# Exploring a nanobody interface with an [Fe-S]-binding protein

The target is an [Fe-S]-binding protein from Verrucomicrobiota, or possibly one domain of it: MTTPTTHSGSTGPKVGSEKLVKLSEAAASHLMGLLQKKEYPMGALKVSVVGGGCSGLQYQMELVPGAGPKDIVVESRGVRISVDPKSAVFISGSEVDFSTDLLKGGFRVTNPNARATCSCGDSFST

The starting binder is a nanobody (VHH): QVQLQESGGGLVQAGGSLRLSCAASGRILYVYATGWFRQAPGTEREFVAAIEWDEVETYYADSVKGRFTISIDKAKNTVYLQMNSLKPEDTAVYYCAAVVEDEDNDADVYWGQGTQVTVSS

Backbone model:
């Protein structure tokens, strides 16, 4: 019989390692500003994979006032990222970046496992 | 330290079936989700199927939907991929991946080394 030490009394989401997903410095800075503007003191960036199959998969990101109860939460550079478990398998090892580039500005996901950038040809939405 | 070991690969004729297994070993507190990916020569690794362990929800790539079934045995910390109606284009190295909370208490991702599946025409 073992007693979990980090989850006593918590009804919140599970804690994940930055190895699952992380933010670049630019993304974290931008998200801090957005979360403050939304007045989300417990807020997070929710990242999920939506659609079916390789050809239809894409990232979906949104600001949420708090992480979902079954999500895995990773704190990266002071900002919380919330990911559902199946999306965590898919996005594992990814970095979320932010760019002010006029042509390709916004949030981007770099996934080292190639499957997130599968040859469906679509840029992931941010 | 958590390790994943795939097994069950091999050579099979088109239309045949194989069942892959992926056993997780080590000091595992909880498995949140597992998935199967594959990579054929000259291609990028692609998603095949995933399963969330808490609610036992499954997800499949369109190319395998209706032919492949992912399942788990929580007591053995094992995920399976039942592959039916195999086609030559299913030929690939199949990898399992898992998001696991081990004795270090943070959830992290682990990958197996892969098992070869070859489907002859």
């Amino acid at each position: 019989m073992t007693t979990p030490t980090t989850h006593s009394g918590s009804t919140g989401p599970k804690v994940g390692s930055e190895k699952l997903v992380k933010l670049s410095e630019a993304a974290a800075s931008h998200l801090m500003g957005l979360l403050q503007k939304k007045e989300y003191p417990m807020g997070a960036l929710k990242v999920s994979v939506v659609g079916g199959g390789c050809s239809g998969l894409q990232y979906q990101m949104e600001l949420v006032p708090g992480a979902g109860p079954k999500d895995i939460v990773v704190e990266s550079r002071g900002v919380r990222i919330s990911v559902d478990p199946k999306s965590a398998v898919f996005i594992s090892g990814s970095e979320v970046d932010f760019s002010t580039d006029l042509l390709k500005g916004g949030f981007r996901v770099t996934n080292p496992n190639a499957r997130a950038t599968c040859s469906c040809g679509d840029s992931f939405s941010t | 330290q958590v390790q994943l070991q795939e097994s069950g690969g091999g050579l099979v004729q088109a239309g045949g079936s194989l069942r892959l297994s992926c056993a997780a070993s080590g000091r595992i507190l909880y498995v949140y989700a597992t998935g199967w990916f594959r990579q054929a020569p000259g291609t990028e690794r692609e998603f095949v199927a995933a399963i969330e362990w808490d609610e036992v929800e499954t997800y499949y790539a369109d190319s395998v939907k209706g032919r492949f079934t992912i399942s788990i045995d929580k007591a053995k910390n094992t995920v399976y991929l039942q592959m039916n109606s195999l086609k030559p284009e299913d030929t690939a190295v199949y990898y399992c991946a898992a998001v696991v909370e081990d004795e270090d208490n943070d959830a992290d991702v682990y990958w197996g080394q892969g098992t070869q599946v070859t489907v002859s025409s």

The site includes a target helix carrying P85, K86, A88, V89 and F90, a loop running through K14, V15 and K19, and further loop residues such as K70, N113 and R115. The nanobody meets it with its framework and its binding loops, CDR1, CDR2 and CDR3. Numbering is sequential along each chain and follows no antibody scheme.

All structures and binding effects here are computed, and would need confirming by experiment. Each candidate is built on the working design, the best so far, and compared with it.

## 1. E52D

Does E52D in CDR2 reduce binding to the target?

Result: No, it increases predicted binding. Binder E52 touches target P85 and hydrogen-bonds to the K86 backbone, but lies near the negatively charged D84. The shorter aspartate touches only K86, and may help by easing that repulsion. E52D joins the working design.

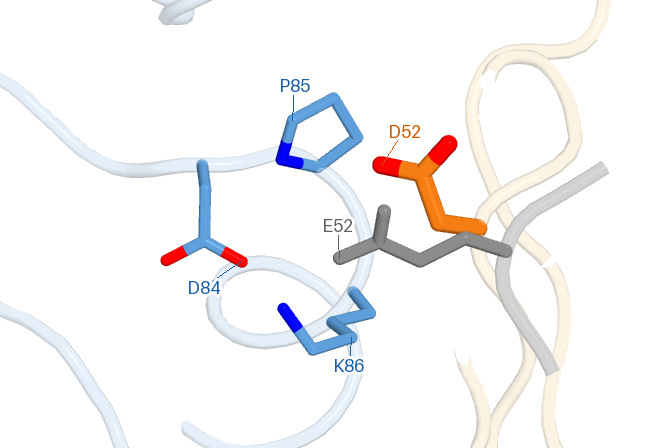
E52D beside target D84, P85 and K86, with the old side chain gray, the new one orange and target residues blue. Dashes in these pictures mark polar contacts in a single prediction; some don't hold up in repeat predictions, and the text doesn't count them.

## 2. L29I, A33L and E101S

Do L29I and A33L in CDR1, with E101S in CDR3, disrupt association with the target?

Result: Yes, modelled association is severely disrupted. Binder positions 29 and 101 let go of target H7, position 33 moves from target P85 to K86 and V89, and the nanobody shifts. Leucine may be too large for the alanine's place, though no substitution is tested alone. All are dropped.

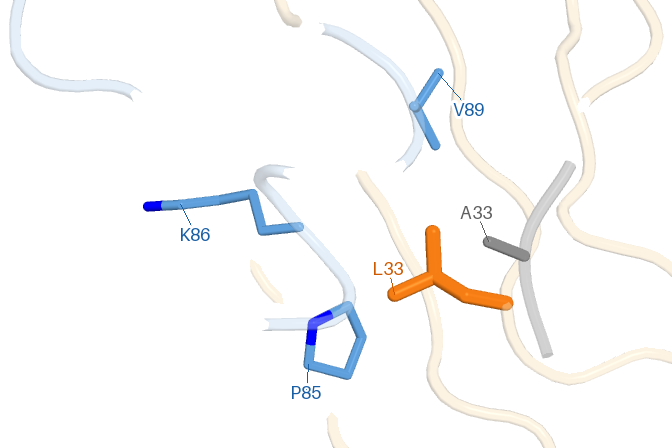
A33L with target P85, K86 and V89.

## 3. L29F and D108G

Do L29F in CDR1 and D108G in CDR3 reduce affinity?

Result: Yes, predicted affinity falls sharply. Binder position 29 trades target H7 for T5, while glycine at 108 gives up contact with target S17 and a salt bridge to K19. Losing that charge pair is a plausible cause, but L29F could contribute. Neither is kept.

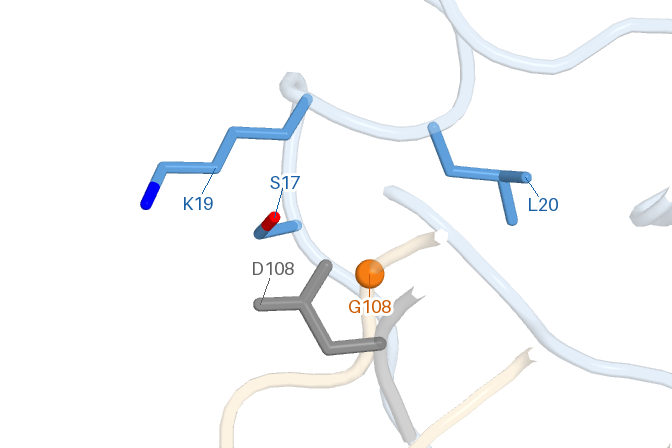
D108G with target S17, K19 and L20.

## 4. D106Y

Does the CDR3 variant D106Y bind less well than the working design?

Result: No, it is predicted to bind about as well. Tyrosine keeps the aspartate's contact with target V15 but loses G16. Target S17 gains a hydrogen bond from binder D108 and loses one with binder A107, so the changes may cancel. The working design stands.

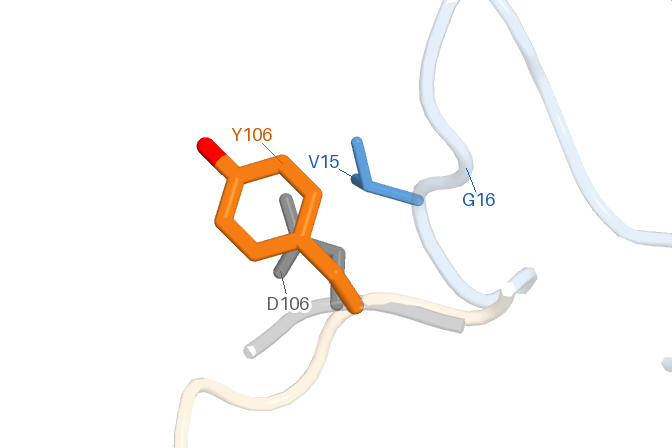
D106Y with target V15 and G16.

## 5. A50I

Does A50I in CDR2 reduce binding?

Result: No, computed binding holds. Alanine touches only target V89, whereas the larger, hydrophobic isoleucine also reaches K86 and F90. Binder E57 and Y59 lose contacts, perhaps offsetting the extra packing. This candidate is set aside.

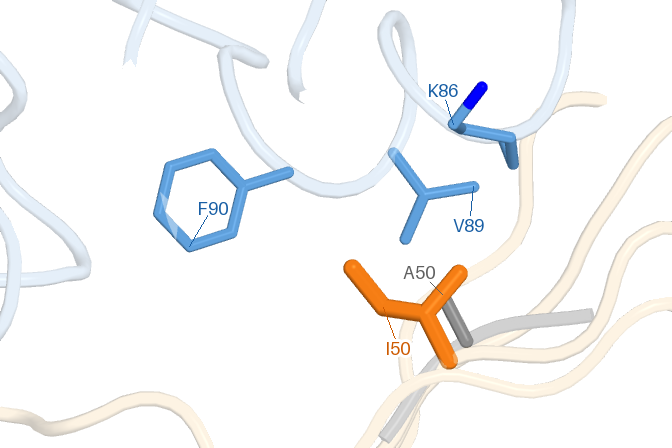
A50I with target K86, V89 and F90.

## 6. D54Y

Does D54Y in CDR2 disrupt association?

Result: No, predicted association is essentially unaffected. A salt bridge to target K70 gives way to tyrosine resting against the same residue. Lysine offers both a charged tip and a hydrocarbon stem, which may let either partner serve. The binder keeps D54.

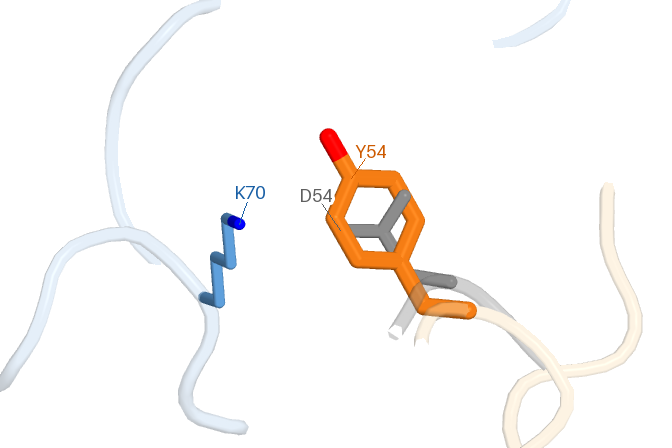
D54Y with target K70.

## 7. A50I and V99L

Do A50I in CDR2 and V99L in CDR3 reduce affinity?

Result: No, affinity is predicted to increase. Binder I50 again spans target K86, V89 and F90. Leucine at 99 keeps target A88 and exchanges L20 and V89 for I72 and P85, while binder E101 gains a salt bridge to target K14.

Since A50I alone changes little, leucine's longer reach seems to make the difference, by itself or together with I50. Both substitutions are carried forward.

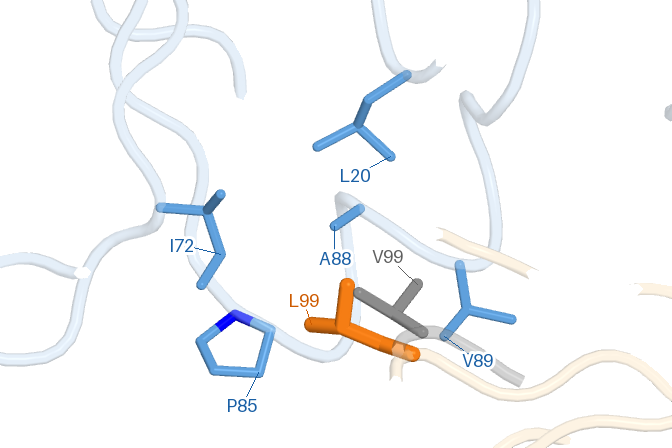
V99L with target L20, I72, P85, A88 and V89.

## 8. T34S

Does the CDR1 variant T34S bind less well than the working design?

Result: No, modelled binding is about equal. Threonine and serine each only graze target V89, so the missing methyl group probably matters little. Binder L99 loses target A88 at no evident cost. T34 stays.

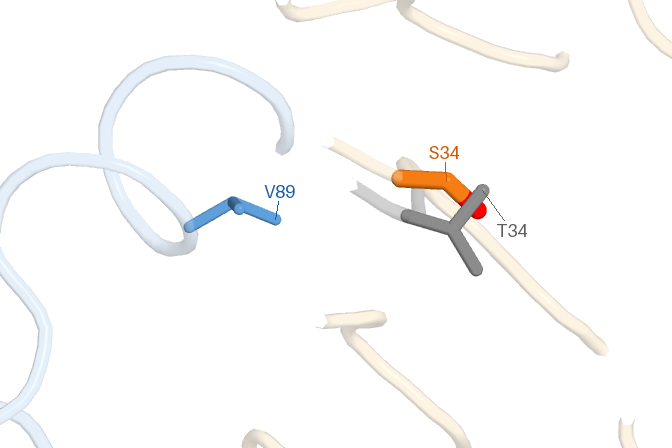
T34S with target V89.

## 9. E101R

Does E101R in CDR3 reduce binding?

Result: No, predicted binding holds. Reversing the charge removes the salt bridge to target K14, and arginine finds no lasting partner. That bridge therefore looks dispensable. The working design retains E101.

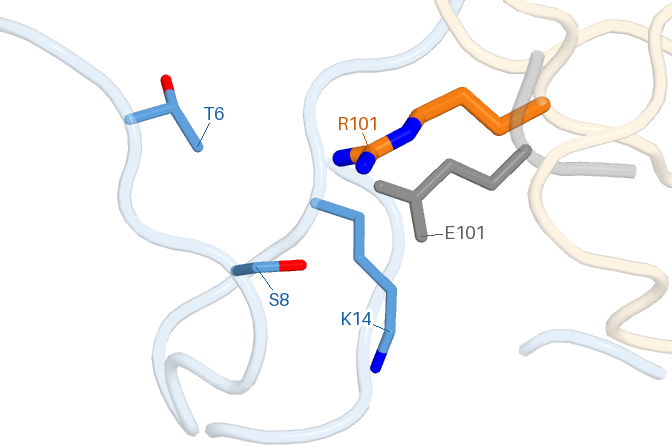
E101R with target T6, S8 and K14.

## 10. L29S

Does L29S in CDR1 disrupt association?

Result: No, computed association is much the same. Binder L29 has no stable target contact by this stage, and neither does serine. A new backbone hydrogen bond between binder D62 and target S55 brings no clear benefit. L29S is not adopted.

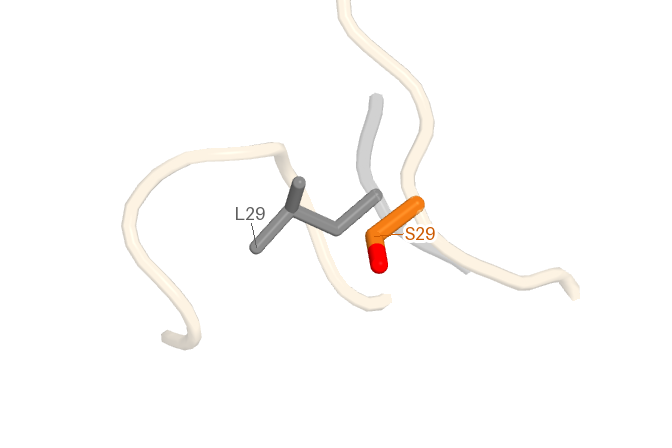
L29S, with no target residue near enough to draw.

## 11. D106Y

Does D106Y reduce affinity now that the binder carries I50 and L99?

Result: No, predicted affinity increases. Both aspartate and tyrosine lie against target V15, so the contacts do not explain the gain. An aromatic ring may suit valine, but the neutral outcome in candidate 4 suggests that any advantage depends on the surrounding interface. D106Y enters the working design.

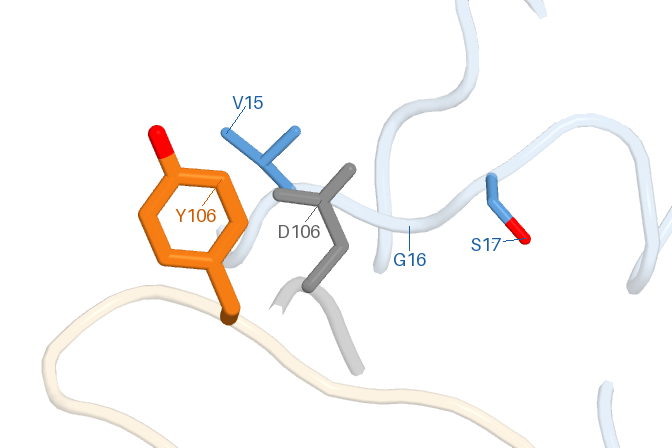
D106Y with target V15, G16 and S17.

## 12. Y32T, A33F and L99I

Does a variant with Y32T and A33F in CDR1 and L99I in CDR3 bind less well than the working design?

Result: Yes, it is predicted to bind far less well. Threonine at 32 loses target K14 and only brushes P85. Phenylalanine at 33 touches target K86 as well as P85, and isoleucine at 99 keeps target I72 but swaps P85 and A88 for V89.

As in candidate 2, a larger residue at 33 accompanies a large loss. Crowding against the helix is possible, though the substitutions cannot be separated. None is kept.

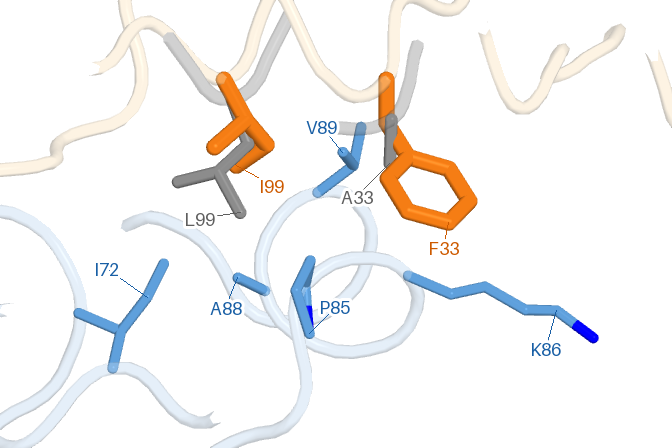
L99I and A33F with target I72, P85, K86, A88 and V89.

## 13. N105G

Does N105G in CDR3 reduce binding?

Result: No, binding is expected to hold. The backbone hydrogen bond to target V15 disappears, and glycine makes no persistent contact. Binder A107 also pairs with that backbone and may be enough to secure the loop. N105 remains.

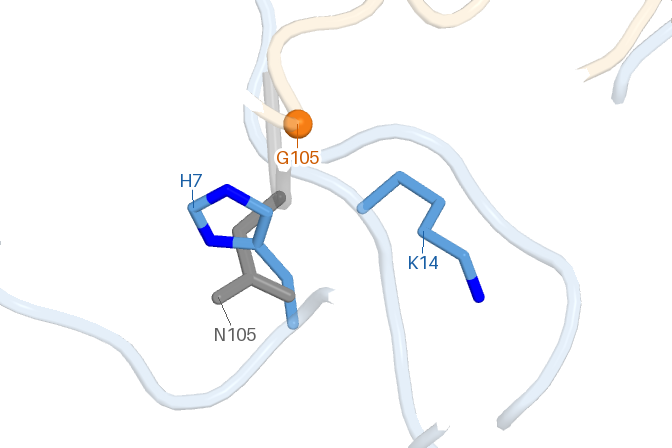
N105G with target H7 and K14.

## 14. Y59E

Does Y59E in CDR2 disrupt association?

Result: Yes, modelled association weakens. Tyrosine lies against target L57 and K86, whereas glutamate forms a salt bridge to K86. Binder E57 also gains a bridge to that lysine, but binder I50 loses target F90 and binder F37 loses target N113. The added charge pairs apparently cannot replace the lost packing, and Y59 is retained.

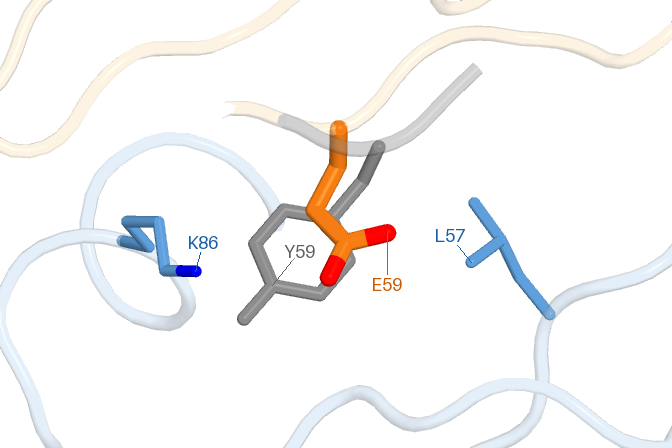
Y59E with target L57 and K86.

## 15. Y30R, Y32L and D108E

Do Y30R and Y32L in CDR1, with D108E in CDR3, reduce affinity?

Result: No, computed affinity rises. Glutamate at 108 preserves the salt bridge to target K19 but loses a hydrogen bond to S17. Leucine at 32 keeps target K14 and releases P85. Arginine at 30 leaves target H7 and sits near the similarly charged K14.

These changes do not obviously explain the gain. It may come from binder N105, which now touches target K14 and hydrogen-bonds to the P13 backbone. The substitutions go forward together, with none individually credited.

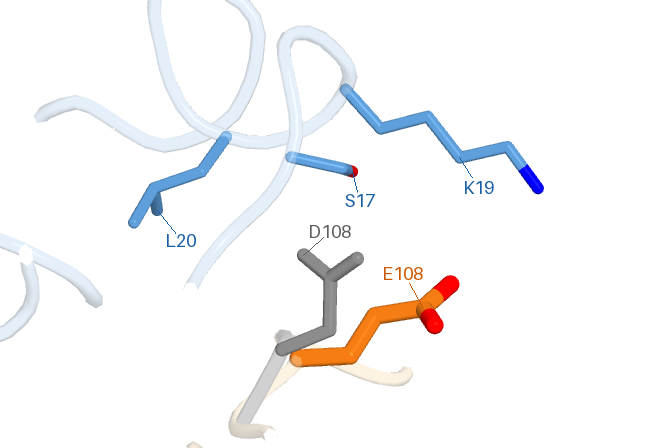
D108E with target S17, K19 and L20.

## 16. N105R and Y106R

Does a variant with N105R and Y106R in CDR3 bind less well than the working design?

Result: No, it is predicted to bind about as well. Arginine at 105 keeps the backbone hydrogen bond to target V15 but loses P13 and K14, and arginine at 106 only skims V15. Target R115 switches its salt bridge from binder E44 to E46. The contacts leave it unclear why these losses cost so little. Neither substitution is adopted.

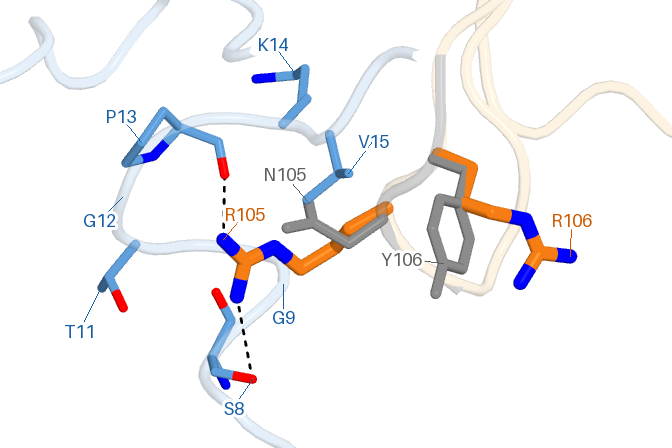
N105R and Y106R with target P13, K14, V15 and nearby residues.

## The final design

The best design overall is candidate 15: QVQLQESGGGLVQAGGSLRLSCAASGRILRVLATGWFRQAPGTEREFVAIIDWDEVETYYADSVKGRFTISIDKAKNTVYLQMNSLKPEDTAVYYCAALVEDEDNYAEVYWGQGTQVTVSS

It carries Y30R, Y32L, A50I, E52D, V99L, D106Y and D108E. Its predicted binding is far better than that of the starting nanobody, and its interface is modelled with confidence.

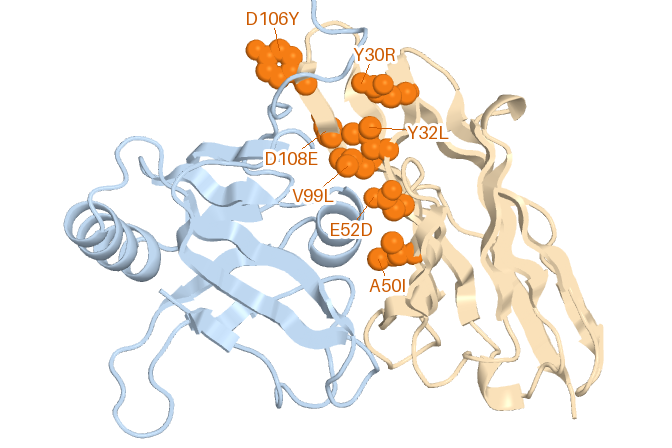
The final complex, with the target pale blue, the binder pale orange and side chains that differ from the start shown as orange spheres.

## What this target wants from a binder

Around the target helix, the predictions favor hydrophobic side chains of the right size. Binder I50 covers target K86, V89 and F90, and binder L99 reaches target I72, P85 and A88. Framework F37 and F47 flank them, though neither is varied. A small alanine at 33, an aromatic tyrosine at 59 and the shorter acid at 52 complete the favored arrangement.

Along the target loop, they favor an acid at binder position 108 facing target K19, backbone pairing with target V15 and, in the right surroundings, tyrosine at 106. Binder positions 29, 34, 54, 101 and 105 each tolerate the single substitution tried there.

The predictions argue against trading the binder's Y59 ring for an acid. With less certainty, because other substitutions accompany them, they also argue against bulky residues at 33 and against removing the acid at 108.